Side-chain substitutions in a nanobody designed against a NIPSNAP family protein

The target is a NIPSNAP family protein from Actinomycetes: MSSYELRIYDAVPGRMADLCSRFREHTLELFTEHGIESLGYWVDAQDANRLVYLLRHSDAEASWASFKDDERWLAVKAASEQSGPLTTGITSMFLTPTAFSSMQ

The starting nanobody, numbered sequentially along its chain, is: QVQLQESGGGLVQAGGSLRLSCAASGRTFSISDIGWFRQAPGKEREFVATVSLSRGTTVYADFVKGRFTLSRDNAKNMVYLQMNSLKPEDTAVYYCGADVGLGISKSAGSYDYWGQGTQVTVSS

The two are predicted to dock like this:
């Protein structure tokens, strides 16, 4: 059964470009390899340090568990954060489509 | 914007017990699991135990061998690590960490939030 996940990353001031580069160069491909489908990536129009994205999962718990322990991901995350974290906060919200949603 | 605070560490003789507490505050609704890791001098941070906040599933490192028990109080955003039958090799700084979304992880690198640590010293 498909589920949707809204994620919000609040970037450390000055680190948004690094955060976006990690997504573009590494994270998006790793998501795909772990069965995590990217539906879209946006920046909050009123907060340039807030990245918002939407994912679709067939099995979110299994996909996240495999992604979180992937050595390639762990190395990329560590390298990107060697001078400090990229985010001040991460929000995750799981969503079920309404009957009137074009996404089912 | 999740804050974690450990407490309950101290000095205990081999065979003794301690109960560690991890208090989570701030924007905690996104947290998938809260886990305990430990770090002895000169070593990397080592997984001890973690609990899924949504399902209550617990996972323990092999070396625990039933000596430690995780429990939680979701109403207070508290996780407890009851450590029994302590050995000198359990001496370390114990950290609680919080991970986001779903799925539990045994990898310290996956955890986004950390407390400052609490020292546990087990004398022989």
């Amino acid at each position: 059964m498909s589920s949707y996940e809204l994620r919000i990353y609040d970037a450390v001031p000055g680190r948004m470009a690094d955060l976006c580069s990690r997504f573009r160069e590494h994270t998006l491909e790793l998501f795909t390899e772990h069965g995590i489908e990217s539906l879209g990536y946006w920046v909050d129009a009123q907060d340039a340090n807030r990245l918002v994205y939407l994912l679709r999962h067939s099995d979110a718990e299994a996909s996240w568990a495999s992604f979180k322990d992937d050595e390639r991901w762990l190395a990329v995350k560590a390298a990107s954060e060697q001078s400090g974290p990229l985010t001040t906060g991460i929000t995750s919200m799981f969503l079920t489509p309404t009957a009137f949603s074009s996404m089912q | 914007q999740v804050q974690l605070q450990e407490s309950g560490g101290g000095l205990v003789q081999a065979g003794g017990s301690l109960r560690l507490s991890c208090a989570a505050s701030g924007r905690t609704f996104s947290i998938s699991d809260i886990g305990w890791f430990r770090q002895a001098p000169g070593k990397e941070r080592e997984f001890v135990a973690t609990v899924s906040l949504s399902r209550g599933t617990t996972v323990y490192a092999d070396f625990v061998k039933g000596r430690f028990t995780l429990s939680r109080d979701n109403a207070k955003n508290m996780v407890y690590l009851q450590m029994n039958s302590l050995k000198p090799e359990d001496t370390a700084v114990y950290y609680c960490g919080a991970d986001v979304g779903l799925g539990i992880s045994k990898s310290a690198g996956s955890y986004d939030y950390w407390g400052q640590g609490t020292q546990v010293t087990v004398s022989s």

All structures and outcomes described here are computed predictions, and none has been measured.

The first candidate combines F29I and S32D in CDR1, a probable improvement on the starting design. The binder's Phe29 had rested against target Thr91 and its Ser32 had hydrogen-bonded to target Lys68, but neither replacement makes a steady contact. The gain may be indirect, since the binder's neighbouring Asp33 now forms a salt bridge with Lys68 and its Val100 reaches target Ser92. This candidate becomes the baseline, the best design so far.

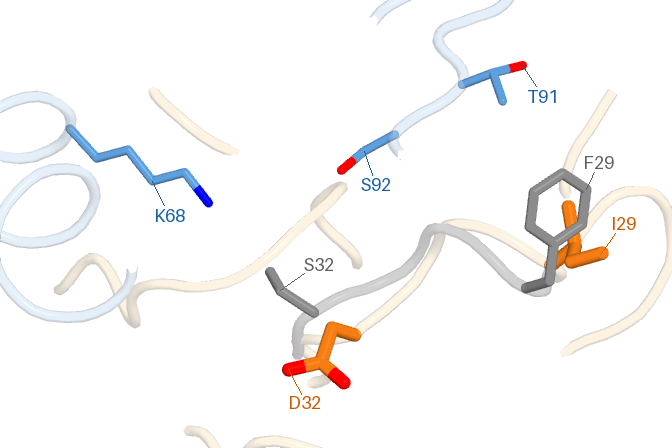
F29I and S32D near target Lys68, Thr91 and Ser92, with old side chains in gray, new ones in orange and target residues in blue. The close-ups each come from a single predicted structure, whose polar contacts are dashed; the discussion ignores those that don't recur across predictions.

The variant carrying D33K in CDR1 and D99Y, L102D and S105N in CDR3 is predicted to lose much of its affinity. No reliable binding pose emerges, so the new contacts are unknown. In the baseline all four positions engage target Lys68, with Asp33 and Asp99 forming salt bridges. Removing both acids and introducing a lysine plausibly disfavours this positively charged site. The baseline stands.

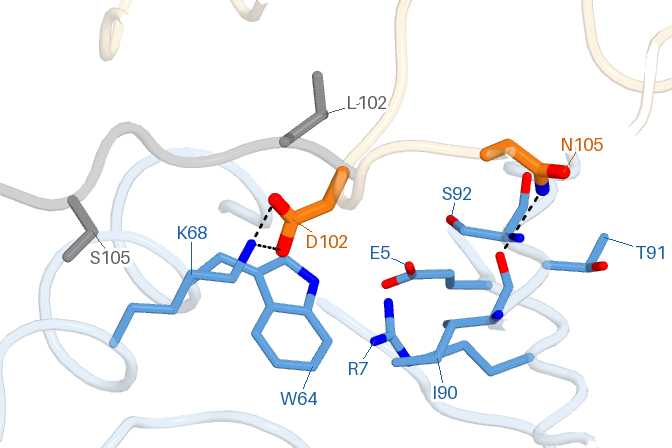
L102D and S105N, with target residues including Trp64, Lys68 and Ile90.

D33N, together with K106R, S107R and D112E in CDR3, is likely beneficial for binding relative to the baseline. The binder's Ser107 had hydrogen-bonded to target Asp69, whereas the longer, positive Arg107 forms salt bridges with both Asp69 and Glu71 and still lies against Leu74. Glu112 keeps the salt bridge to target Lys77 and adds contact with Ile90. These gains appear to outweigh the losses, as Asn33 only grazes Lys68 and Arg106 has no steady partner. All four substitutions are carried forward.

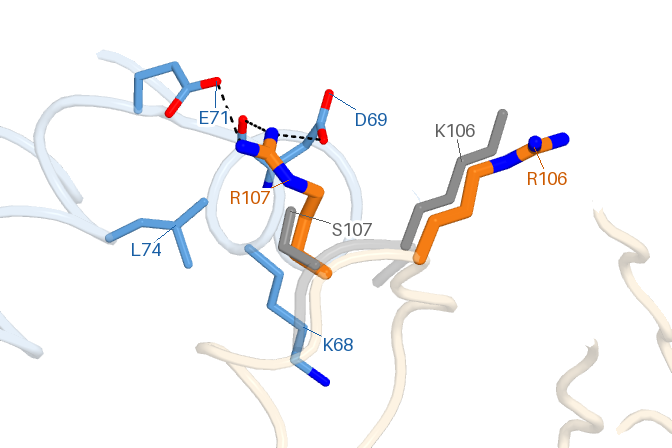
S107R and K106R beside target Lys68, Asp69, Glu71 and Leu74.

D99W with L102M, both in CDR3, is a probable large impairment. Trp99 lies against target Lys68 but cannot pair with its charge as the aspartate did. Met102 touches target Ala60 and Glu61 as well as Phe94, yet the backbone hydrogen bonds from binder positions 100, 102 and 103 to Lys68 disappear. The added nonpolar contact seems a poor exchange for this polar network, and neither substitution is kept.

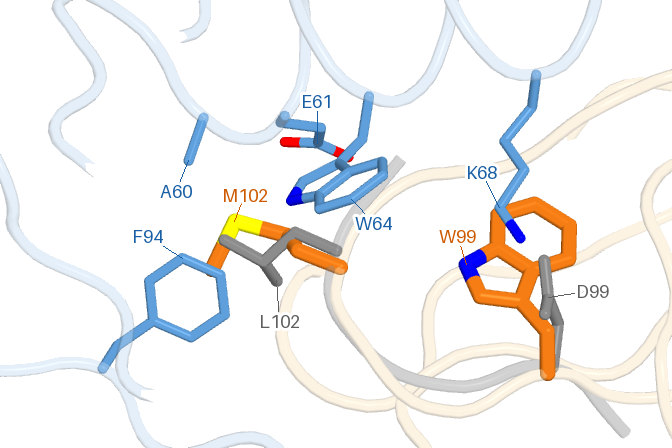
L102M and D99W among target Ala60, Glu61, Trp64, Lys68 and Phe94.

The S30L, L102W, G109R and S110D variant is expected to bind far more weakly than the baseline, and its position on the target is uncertain. Leucine lacks the hydroxyl with which the binder's Ser30 bonds to the backbone of target Ser92. Tryptophan may crowd target Phe94, and an arginine at 109 would bring positive charge near target Lys77. These causes cannot be separated, and the candidate is dropped.

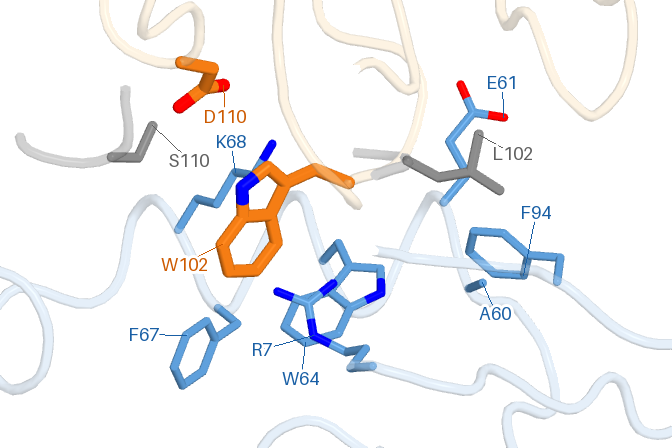
L102W and S110D, with target residues including Trp64, Lys68 and Phe94.

S30T in CDR1 with V100Y in CDR3 is likely detrimental to binding. Although threonine retains a hydroxyl, Thr30 loses the serine's contacts with target Thr91 and Ser92. Tyr100 keeps its backbone bond to target Lys68 but gives up the valine's contact with Ile90. Both positions face a target strand that appears to suit the smaller side chains, and the baseline is retained.

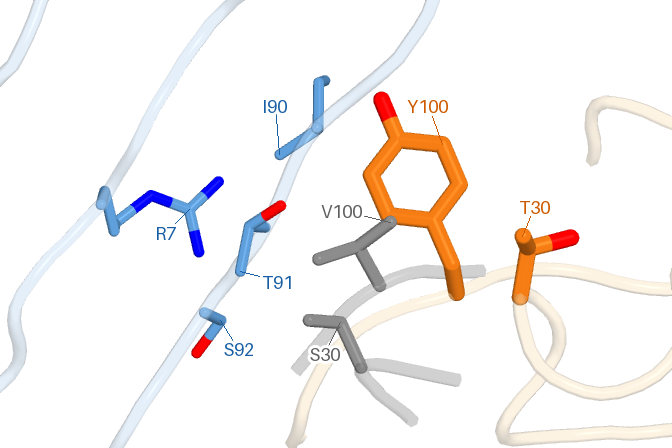
V100Y and S30T near target Arg7, Ile90, Thr91 and Ser92.

The CDR3 pair D99Q and Y113N is a probable impairment. Uncharged Gln99 scarcely meets target Lys68, so the salt bridge is gone. Asn113 loses the hydrogen bond that the tyrosine made to the backbone of target Ile90, presumably because it is too short. Small gains elsewhere do not compensate, and the pair is set aside.

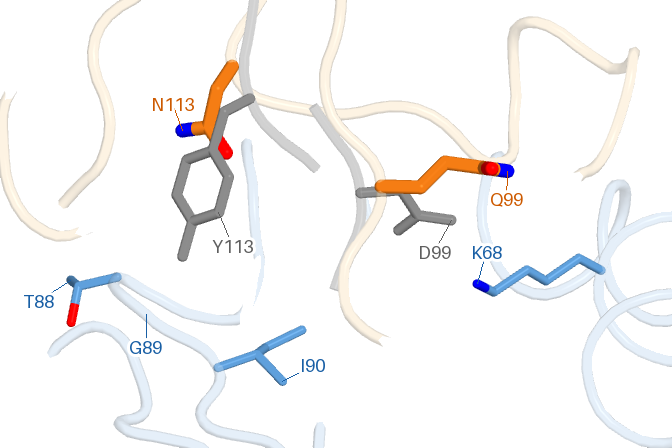
Y113N and D99Q with target Lys68, Thr88, Gly89 and Ile90.

The L102P and E112H variant is predicted to keep roughly the affinity of the baseline. Pro102 preserves the backbone bond to target Lys68 and the contact with Phe94, and also nestles against Ala60, Glu61 and Trp64. His112 exchanges the salt bridge to target Lys77 for a hydrogen bond to Thr87, while removing an acid from the vicinity of target Glu81. Both may be tolerated, or their effects may cancel. The baseline is unchanged.

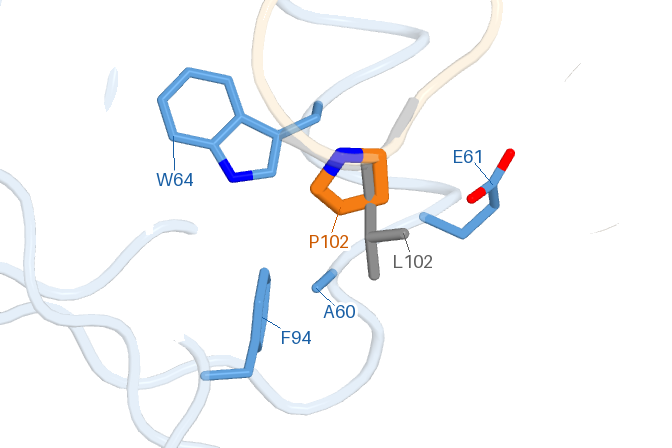
L102P against target Ala60, Glu61, Trp64 and Phe94.

R27N in CDR1, R55Y in CDR2, and G103I and I104H in CDR3 are together likely to be severely detrimental, and the model cannot place the binder with confidence. In the baseline, the binder's Arg27 and Ile104 only brush the target. Arg55, however, pairs with target Glu61, and Gly103 bonds to Lys68 through its backbone. Loss of that charge and crowding by the branched isoleucine are therefore the more plausible causes. None is adopted.

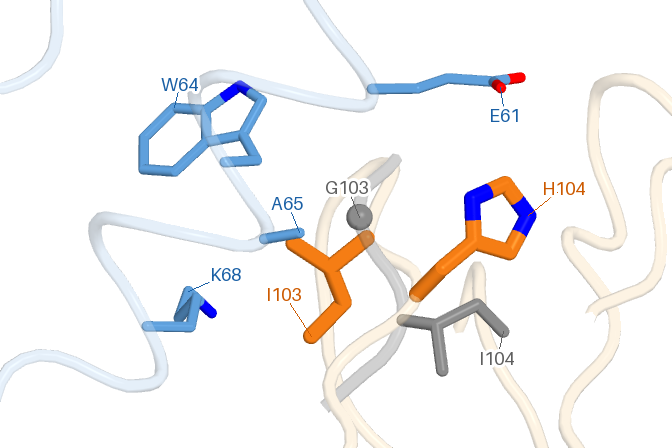
G103I and I104H near target Glu61, Trp64, Ala65 and Lys68.

I29F, S30D, D99E and G103S amount to a probable large impairment. Phe29, like the isoleucine, finds no steady partner, and Asp30 loses the serine's bond to target Ser92. Glu99 preserves the salt bridge to target Lys68, and Ser103 keeps its backbone bond while touching Ala65, but the binder's Leu102 and Ser110 lose their hold on Lys68. Even slight enlargement may disturb the fit around this lysine, although Asp30 could equally be responsible. The baseline stays.

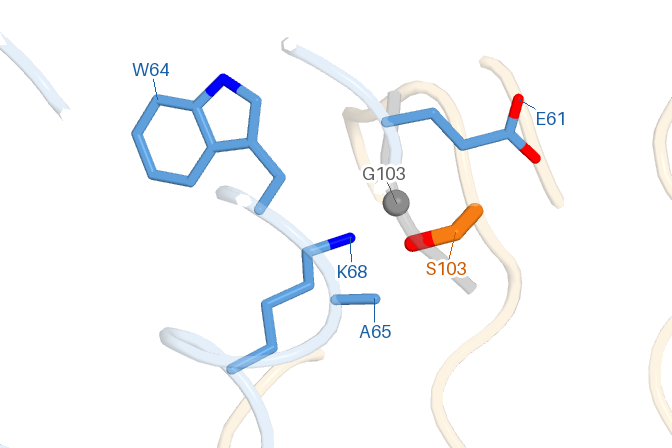
G103S beside target Glu61, Trp64, Ala65 and Lys68.

The S30H, R55Q, S110G and Y113L variant is expected to lose affinity sharply. His30 still bonds to the backbone of target Ser92, but the other replacements all surrender an interaction. Gln55 lacks the charge to pair with target Glu61, Gly110 has no side chain to lay against Lys68, and Leu113 cannot make the tyrosine's hydrogen bond to Ile90. The losses probably accumulate, and the candidate is discarded.

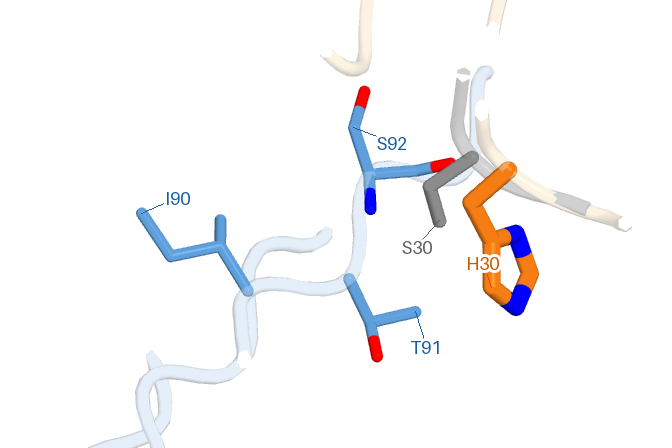
S30H next to target Ile90, Thr91 and Ser92.

G109D with E112R is likely to be strongly detrimental relative to the baseline. Asp109 keeps the backbone bond to target Lys77 and adds contact with Leu74. Arg112 bonds to target Thr87 but places a positive charge beside Lys77, where the glutamate had formed a salt bridge. The binder's Arg107 also loses its bonds to target Asp69. Since the histidine variant managed without the bridge to Lys77, repulsion or a displaced loop is the likelier explanation. Neither change is retained.

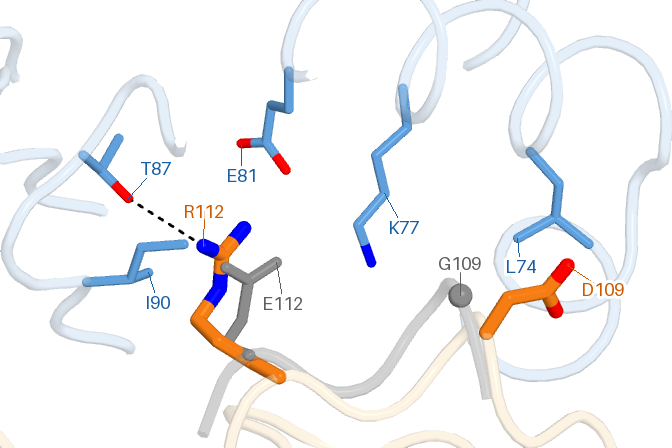
E112R and G109D with target Leu74, Lys77, Glu81, Thr87 and Ile90.

I29F in CDR1 with S52L in CDR2 is a probable improvement. Neither of the old residues had a steady contact. Phe29 now rests on target Thr91, and Leu52 lies against target Glu61, presumably along the nonpolar part of its side chain. The binder's Leu102 also reaches Glu61, though it loses its backbone bond to Lys68. Phenylalanine at 29 has featured in less favoured designs too, which points to the leucine without isolating it. Both enter the baseline.

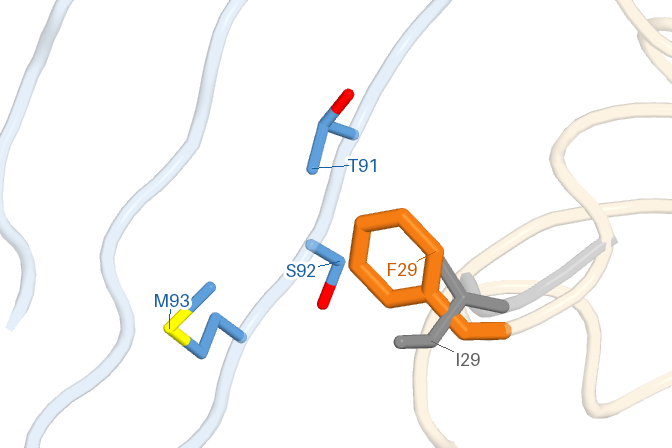
I29F beside target Thr91, Ser92 and Met93.

The V100W and S110N variant is predicted to lose affinity, despite making more contacts at both positions. Trp100 spreads across target Arg7, Trp64, Lys68 and Ile90, and Asn110 adds hydrogen bonds to Trp73 and the backbone of Lys68. However, the binder's Ser105 leaves Lys68, and its Tyr113 loses Gly89 and Ile90. The larger residues may push their neighbours off the target, so the baseline remains.

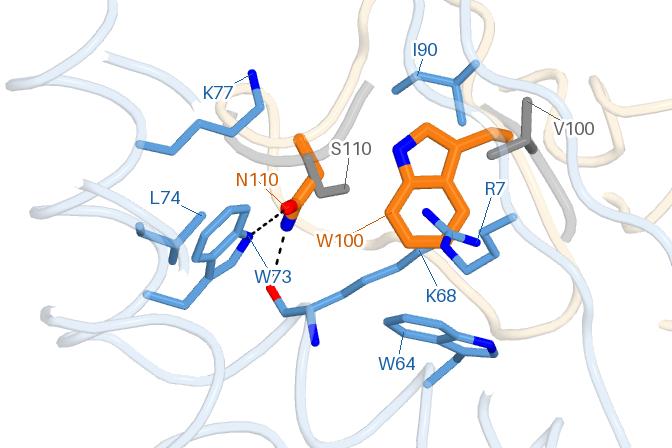
V100W and S110N among target residues including Trp64, Lys68, Trp73 and Ile90.

L102H with E112P is likely detrimental to binding. The more polar His102 keeps the leucine's contact with target Phe94 but loses Glu61. Pro112 still touches target Ile90, but it forfeits the salt bridge to Lys77 without the replacement hydrogen bond that histidine found there. Either change could account for the decline, and both are left out.

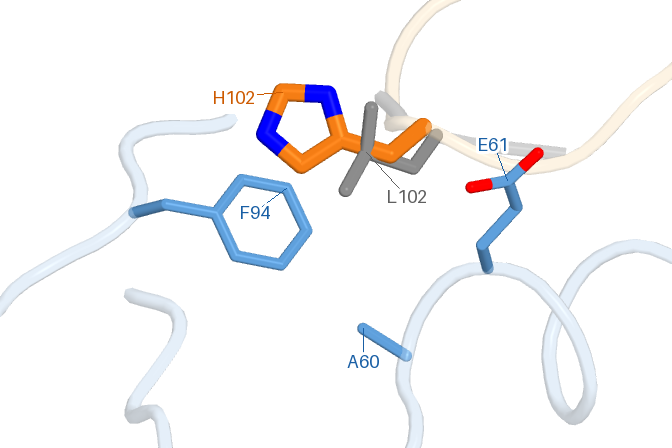
L102H near target Ala60, Glu61 and Phe94.

F29A with R55K probably makes little difference to binding. Lys55 maintains the salt bridge to target Glu61, suggesting that either basic residue can serve. Ala29 loses the contact with target Thr91, while the binder's Arg27 gains a salt bridge to target Asp10 that may offset it. The baseline is kept.

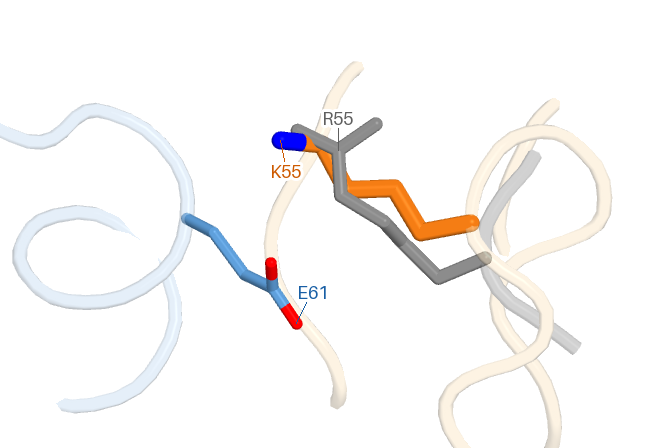
R55K beside target Glu61.

The best design overall is thus the candidate that introduced I29F and S52L. Position 29 having reverted, it differs from the start by S32D, D33N, S52L, K106R, S107R and D112E. It is predicted to bind far better than the starting nanobody, with a confidently modelled interface.

Its sequence is: QVQLQESGGGLVQAGGSLRLSCAASGRTFSIDNIGWFRQAPGKEREFVATVLLSRGTTVYADFVKGRFTLSRDNAKNMVYLQMNSLKPEDTAVYYCGADVGLGISRRAGSYEYWGQGTQVTVSS

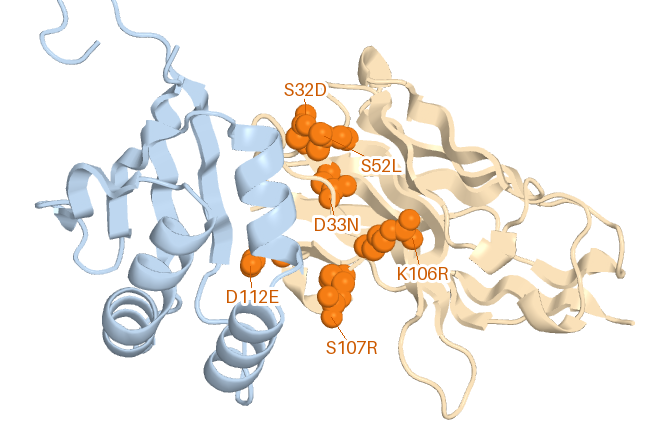
The final complex, with the target in pale blue, the binder in pale orange and the side chains that differ from the start as orange spheres.

The predictions favour a binder that matches the charges on the target's helices and fits closely against the adjoining strand, although no substitution was examined alone. Target Lys68 is central, met by the binder's Asp99, the backbone of Val100 and Gly103, and the small side chains of Ser105 and Ser110. Target Asp69 and Glu71 suit an arginine at binder position 107, and target Glu61 suits arginine or lysine at 55, with leucine at 52 alongside. Target Lys77 pairs with glutamate at 112, where histidine may also serve, and with the backbone of Gly109.

Along the strand, the models favour serine at binder position 30 and tyrosine at 113 for hydrogen bonds to the target backbone, and valine at 100 against target Ile90. Position 102 appears to suit leucine or proline against target Phe94, while position 29 is comparatively permissive. The predictions argue against replacing Asp99 or Ser30, removing the charge at 55, placing positive charge near target Lys77, and enlarging positions 100, 103, 109 or 110, where extra contacts tend to come with losses elsewhere in CDR3.